Scientist: How does a nanobody grip a helical surface where greasy side chains lie among acidic ones? Burying the former is favorable, but stripping water from the latter has a cost. The target is a plasmid stabilization protein from Moraxella.

Target sequence: MYTIEFDPDYEQELEFILTGIVLDYTVAYAEKIVAIIDDTIQTLKHQPKLFAIYADVPMYRKFLIDGKYAIFYIANDDAKTVRIVHIFPAVRDLPYLLQ

Starting nanobody, numbered sequentially along the chain: QVQLQESGGGLVQPGGSLRLSCTASESIENILMIGWYRQISGKERELVARILLVRNFTDYSDSVKGRFTITRDNTKNTVYLQMNSLKRGDTAVYYCNAYQVRGGTLQEIWGQGTQVTVSS

Predicted structure:
């Protein structure tokens, strides 16, 4: 079973996204998005390679939340870790944001 | 996890004023949102006022607009609810609530509540 780690960049990016959700929608929707993220991350503890390598930046694997947000992570088999690195809105300029 | 401590509740006559305080155990600059909810006896907890701290955006329920004001003091890690022109219908337990991104998730934190009683 892999250990989950969260980068500070991810936590700042999540806070920015959730601020926008609360302003534009509801706190309940922000809670729903977080619940989906949490459930997916629990699966990664046992299946760290469940999602495909991101071809444009192959150090990362990517999954989508609600079709609207992309989460990037690194699975390290030697350390037995999954490091959650970034969350961005699903936009076509993702390789630029990952630099 | 952040902890919240309310104070300032009490007994006041109709038309009077009270100021509630909610002090956080860490910098409120690291908190996404702080708000006040109330529970009127026999009813569900309802939003009174909240502030989205990163954007300095405030939101009020219709029943308190123009009478209540939410403000903050970052140096004291405190959010205030100034309650003016109080009515008997404002009698409730008032709760401080916060949302914080921590440990990769969104955490909701509640204070213990403070009683406000508006009575002649």
């Amino acid at each position: 079973m892999y250990t989950i780690e969260f980068d500070p960049d991810y936590e700042q990016e999540l806070e920015f996204i959730l601020t926008g959700i609360v302003l534009d929608y509801t706190v309940a929707y922000a809670e729903k998005i977080v619940a989906i993220i949490d459930d997916t991350i629990q699966t990664l503890k046992h299946q760290p390679k469940l999602f495909a390598i991101y071809a444009d930046v192959p150090m990362y694997r990517k999954f989508l939340i609600d079709g609207k947000y992309a989460i990037f992570y690194i699975a390290n088999d030697d350390a037995k870790t999954v490091r959650i690195v970034h969350i961005f809105p699903a936009v076509r300029d993702l390789p630029y944001l990952l630099q | 996890q952040v902890q919240l401590q309310e104070s300032g509740g009490g007994l006041v006559q109709p038309g009077g004023s009270l100021r509630l305080s909610c002090t956080a155990s860490e910098s409120i600059e690291n908190i996404l949102m702080i708000g006040w909810y109330r529970q009127i006896s026999g009813k569900e907890r309802e939003l009174v006022a909240r502030i989205l701290l990163v954007r300095n955006f405030t939101d009020y329920s219709d029943s308190v607009k123009g009478r209540f004001t939410i403000t903050r003091d970052n140096t004291k890690n405190t959010v205030y609810l100034q309650m003016n022109s109080l009515k008997r219908g404002d009698t409730a337990v008032y709760y401080c609530n916060a949302y914080q991104v921590r440990g990769g998730t969104l955490q909701e934190i509640w204070g213990q509540g403070t009683q406000v009683t508006v009575s002649s």

Colleague: All structures and binding effects here are a model's informed guesses, not measurements. Initially, the binder's L32 and M33 in CDR1 touch target L18 and V27, while CDR2 gathers around target L23. CDR3 rests on target L18 and V34 and hydrogen-bonds to target E11, E31 and D38. We compare each variant with the baseline, the best design so far.

Scientist: Does the binder variant R50->D/V54->E bind better or worse?

Colleague: Much worse, by prediction. Both CDR2 residues originally just graze the target. The pose shifts, leaving D50 without a steady partner and E54 against target L23. Despite a new salt bridge from binder R55 to target D24, added negative charge may suit this acidic surface poorly.

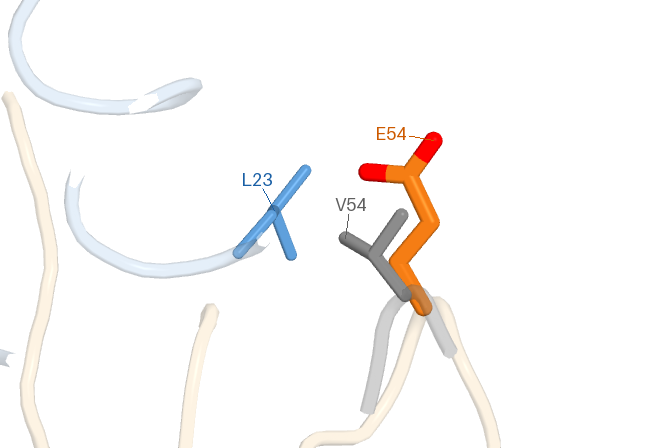
V54->E near target L23, with the old binder overlaid on the new pose, the old side chain gray, the new orange and target residues blue. Throughout, dashed lines are the polar contacts of just the one model drawn; the text counts only contacts that most of the models share.

Scientist: What would you expect from M33->I/R55->I?

Colleague: Probably much weaker binding. Binder residue 33 moves from target V27 to V22, and residue 55 from target L23 to T19. Binder T105 loses its hydrogen bond to target D38, but neither replacement can be singled out.

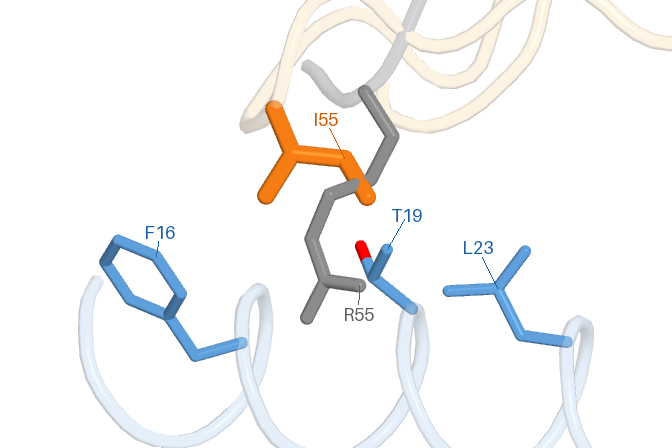
R55->I with target F16, T19 and L23.

Scientist: Is L52->V/V101->A going to bind worse?

Colleague: Yes, far worse in the model, which finds no reliable pose. Binder L52 covers target T19 and L23, and V101 in CDR3 covers target E11, L14 and E15. Shortening both plausibly removes too much packing.

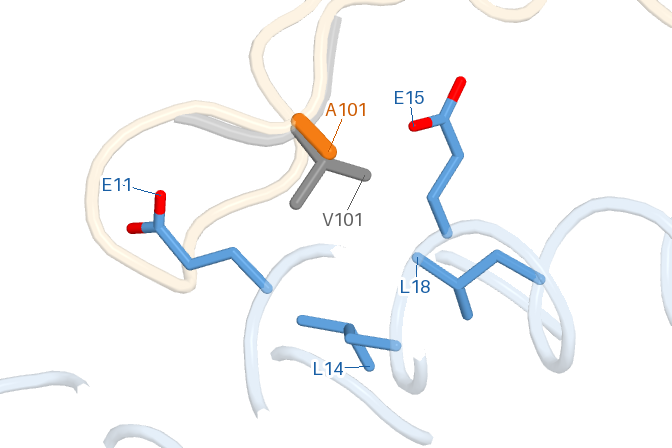
V101->A overlaid on the earlier pose, with target E11, L14, E15 and L18.

Scientist: After R55->M/L106->M, is binding more or less avid?

Colleague: Less, the prediction suggests. M55 trades target L23 for F16 and T19. In CDR3, M106 keeps target V34 but leaves L18 for A30 and E31, and binder Y99 loses its hydrogen bond to that glutamate. The new packing apparently fails to compensate.

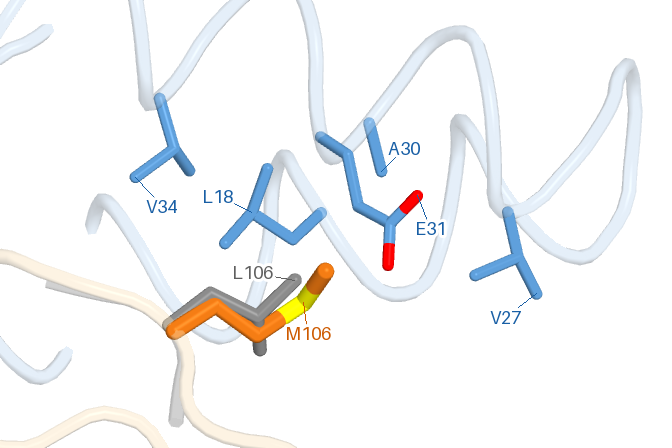
L106->M with target L18, V27, A30, E31 and V34.

Scientist: Would L32->F/F57->H be better or worse?

Colleague: Better, with improved predicted binding, so it becomes the baseline. Where L32 reaches only target L18, F32 spans E15, L18, T19 and V22. H57 in CDR2 keeps the contact with target L23. The broad ring lying across helical turns is the likelier contributor, though the replacements come together.

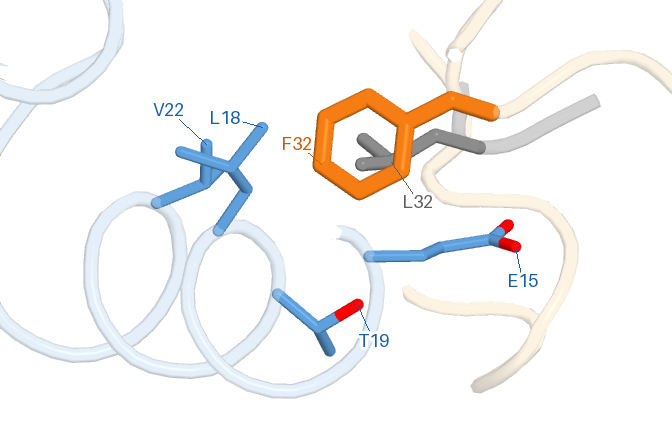
L32->F with target E15, L18, T19 and V22.

Scientist: What should V101->P/G103->P do?

Colleague: Probably weaken binding greatly, and no convincing pose emerges. In the baseline, V101 touches target E15 and the G103 backbone hydrogen-bonds to target E11. Prolines restrict the backbone and lack an amide hydrogen, so this pair may distort CDR3.

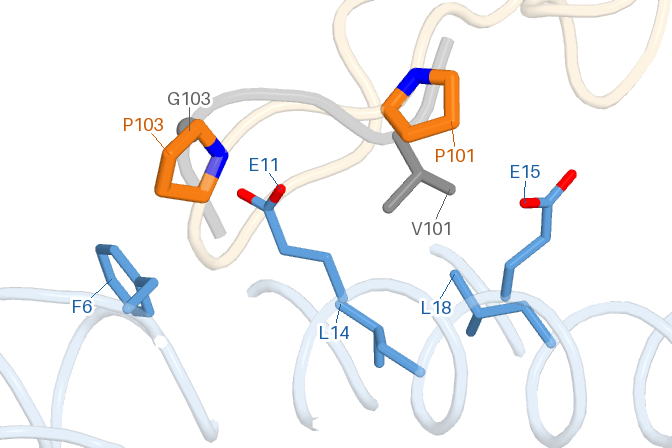
V101->P/G103->P overlaid on the earlier pose, with target F6, E11, L14, E15 and L18.

Scientist: Will F32->L/T105->S bind worse?

Colleague: Yes, the model expects so. S105 preserves threonine's hydrogen bond to target D38, whereas L32 holds target E15 and L18 but gives up T19 and V22. That points toward the lost ring.

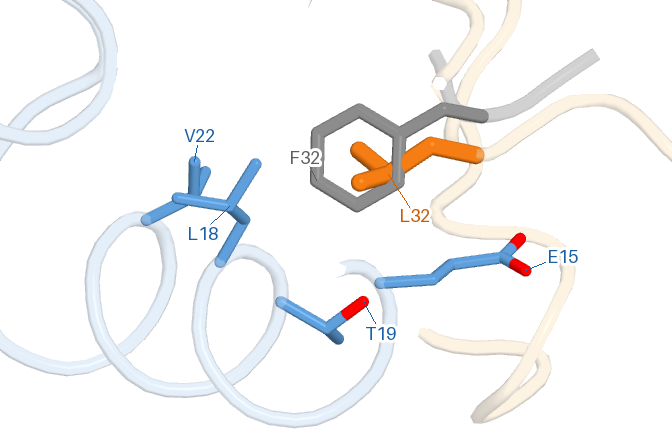
F32->L with target E15, L18, T19 and V22.

Scientist: Does L52->E/L106->V bind more or less avidly?

Colleague: Far less, as modelled. Binder L52 now covers target T19, V22 and L23, while E52 keeps only L23. V106 retains target L18 and V34 and adds A30 and E31, but binder Y99 loses its hydrogen bond. A carboxylate on that greasy patch is my main suspect.

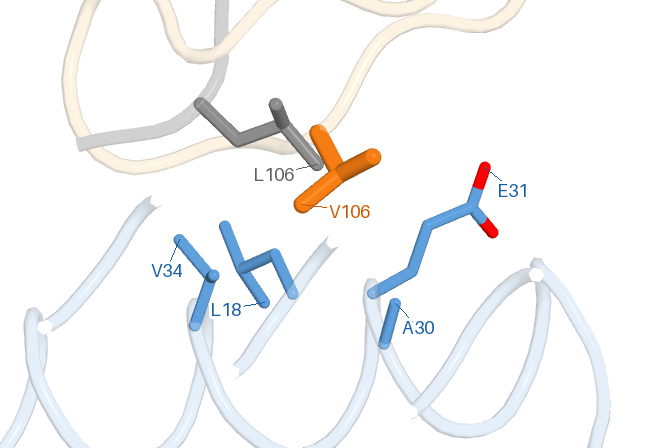
L106->V with target L18, A30, E31 and V34.

Scientist: Is F32->Y/V101->I/G103->D/G104->Q better or worse?

Colleague: Predicted binding drops sharply, with no trustworthy pose. The baseline has F32 packed against the helix, V101 on target E15 and both glycine backbones bonded to target E11. An aspartate might repel that glutamate, but four replacements obscure the cause.

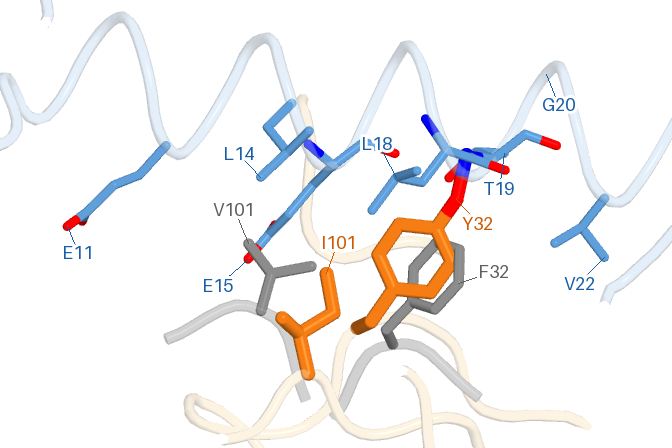
F32->Y/V101->I with target E11, L14, E15, L18, T19 and V22.

Scientist: What do you expect of L53->V/Q100->E/G104->T/T105->S?

Colleague: Probably a large loss of binding. Binder positions 53 and 100 have no stable contact before or after. T104 leaves target E11 to pack on F6, D38 and I41, taking over the D38 hydrogen bond, while S105 merely brushes target V34. Binder Y99 and G103 lose their bonds to target E31 and E11, which may outweigh the gains.

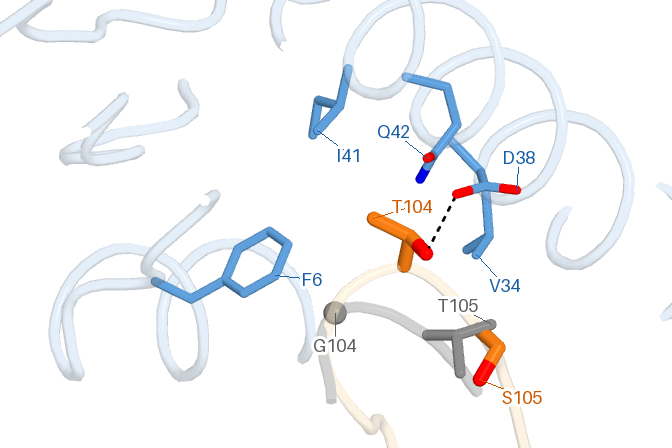
G104->T/T105->S with target F6, V34, D38 and I41, the old binder overlaid on the new pose.

Scientist: Is L52->V/G104->K going to be worse?

Colleague: Yes, much worse by prediction, without a dependable pose. Valine shortens the side chain covering target T19, V22 and L23, and lysine replaces a glycine bonded to target E11. Both variants carrying V52 fare badly, suggesting reach matters there.

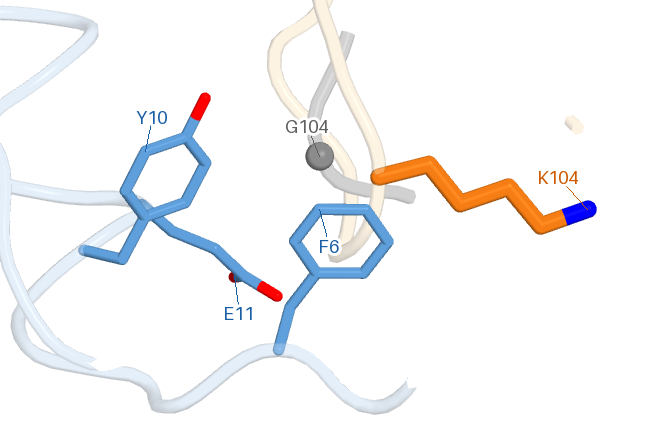
G104->K with target F6, Y10 and E11.

Scientist: With F32->L/L106->F, is binding more or less avid?

Colleague: Much less, the model suggests. L32 keeps only target E15. F106 adds target A30 and E31 to L18 and V34, but binder T105 loses its bond to target D38. A ring at 106 apparently cannot make up for removing the one at 32.

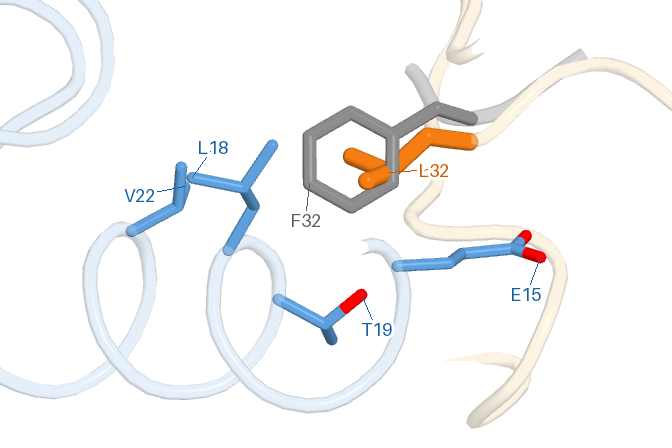
F32->L with target E15, L18, T19 and V22.

Scientist: Would N30->D/V101->L/G103->P/G104->T bind better or worse?

Colleague: Better, by prediction, and all four carry forward. Binder position 30 in CDR1 still has no steady contact. L101 adds target L18 to E15. In place of the glycines' bonds to target E11, P103 packs on target F6 and E11, and T104 on F6 and D38. Binder Y99 and T105 lose their hydrogen bonds too, so packing seems to compensate. P103 and T104 each appear in an earlier losing variant, so their company evidently matters.

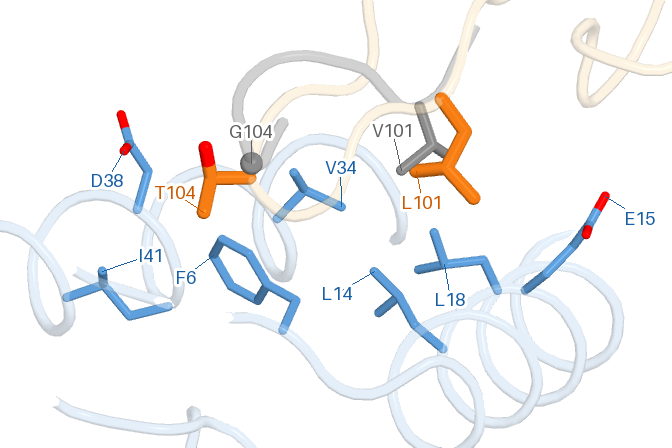
G104->T/V101->L with target F6, E15, L18 and D38, the old binder overlaid on the new pose.

Scientist: What would V54->L/R55->I do?

Colleague: Probably strengthen binding, making this the new baseline. Binder residue 54, already on target E15, now also reaches F16. I55 keeps target T19 and gives up arginine's contact with F16. Leucine may be the better partner for that aromatic ring, though neither replacement is isolated.

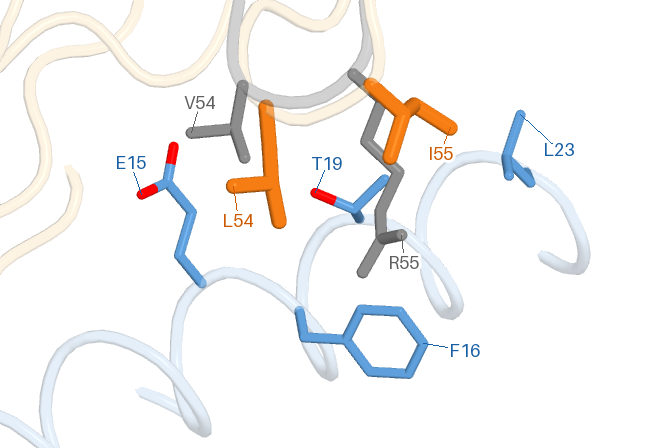
R55->I/V54->L with target E15, F16, T19 and L23.

Scientist: Will L54->I/Y99->N/P103->R/T104->E bind worse?

Colleague: Yes, predicted binding falls steeply and no credible pose remains. This alters the residues covering target E15 and F16, V27 and E31, and the F6 patch. Two charges beside F6, one also near target D38, could be costly, but blame cannot be assigned.

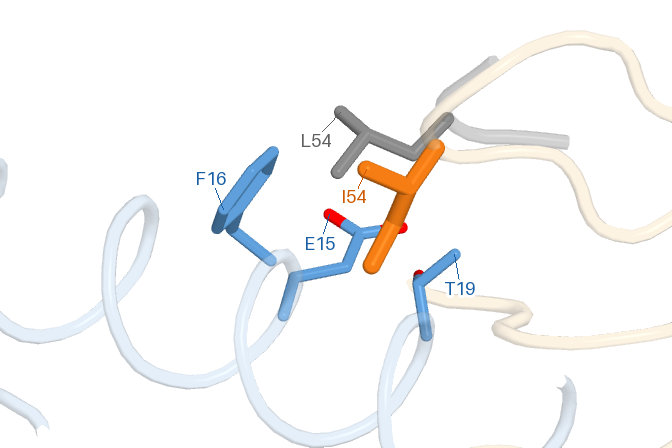
L54->I overlaid on the earlier pose, with target E15, F16 and T19.

Scientist: After M33->I/Y99->F, is it more or less avid?

Colleague: Apparently neither; modelled binding looks unchanged, and the baseline stays. I33 keeps target V22 but drops V27, while F99 keeps V27 but drops E31. The tyrosine hydroxyl, no longer bonded to E31 in this baseline, seems dispensable.

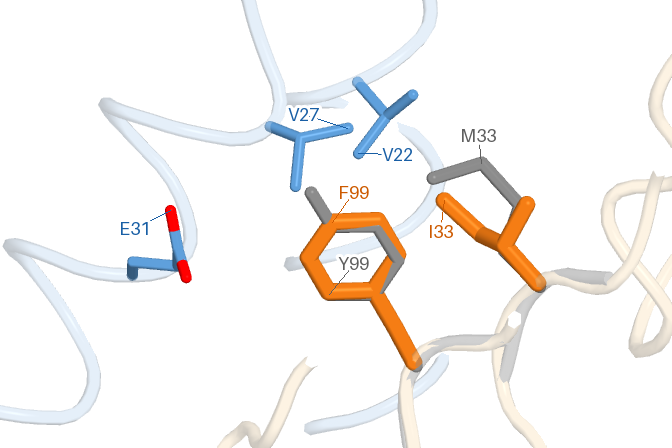
Y99->F/M33->I with target V22, V27 and E31.

Scientist: Is L52->I/T104->L better or worse?

Colleague: Neither, it's predicted to be about the same, so we keep the baseline. I52 covers target T19, V22 and L23 just as leucine does, consistent with size mattering. L104 adds target I41 to F6 and D38 without evident benefit.

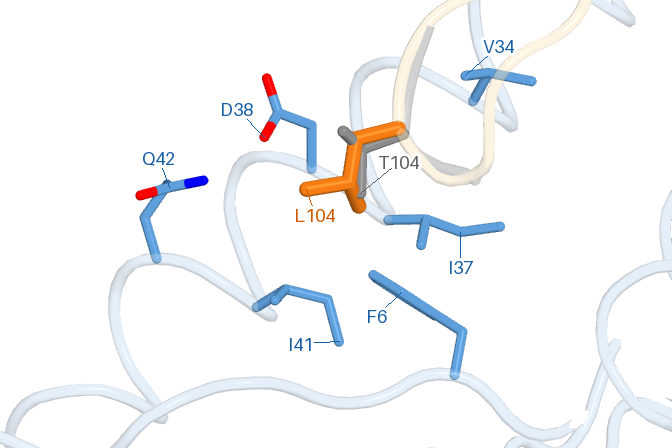
T104->L with target F6, V34, D38 and I41.

Scientist: What would you expect T104->N/T105->W to do?

Colleague: Probably weaken binding. N104 keeps target F6 and D38 and gains a hydrogen bond to D38, while W105, like threonine, only skims target V34. Binder P103 also gains contact with target Y10. These contacts don't explain the drop.

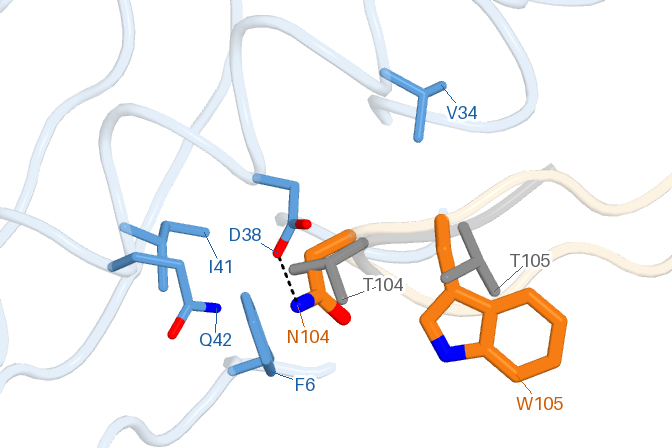
T104->N/T105->W with target F6, V34, D38 and I41.

Scientist: Which design is best overall?

Colleague: The one carrying N30->D/L32->F/V54->L/R55->I/F57->H/V101->L/G103->P/G104->T. It has a confidently modelled interface and is predicted to bind far better than the start.

Final sequence: QVQLQESGGGLVQPGGSLRLSCTASESIEDIFMIGWYRQISGKERELVARILLLINHTDYSDSVKGRFTITRDNTKNTVYLQMNSLKRGDTAVYYCNAYQLRPTTLQEIWGQGTQVTVSS

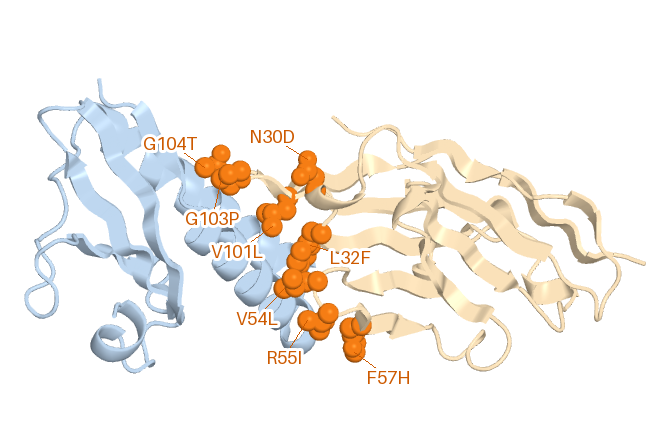
The final complex, target pale blue and binder pale orange, with side chains that differ from the start as orange spheres.

Scientist: So what does this target want from a binder?

Colleague: The predictions favor broad, mostly nonpolar packing. That means phenylalanine at binder position 32 across target E15, L18, T19 and V22, and leucine or isoleucine at 52 over target T19, V22 and L23. Binder L54 and I55 extend the cover across target F16 and T19, with H57 on L23.

In CDR3, they favor L101 on target E15 and L18 together with P103 and either threonine or leucine at 104 against target F6, while L106 stays on target V34. Around target V22 and V27, methionine or isoleucine at binder 33 and tyrosine or phenylalanine at 99 serve comparably in the final setting.

Although always combined with other replacements, the things to avoid appear to be shrinking binder 32 or 52, putting alanine or proline at 101, and adding charges to the CDR2 face or the CDR3 tip. Extra contacts or hydrogen bonds alone do not ensure stronger predicted binding.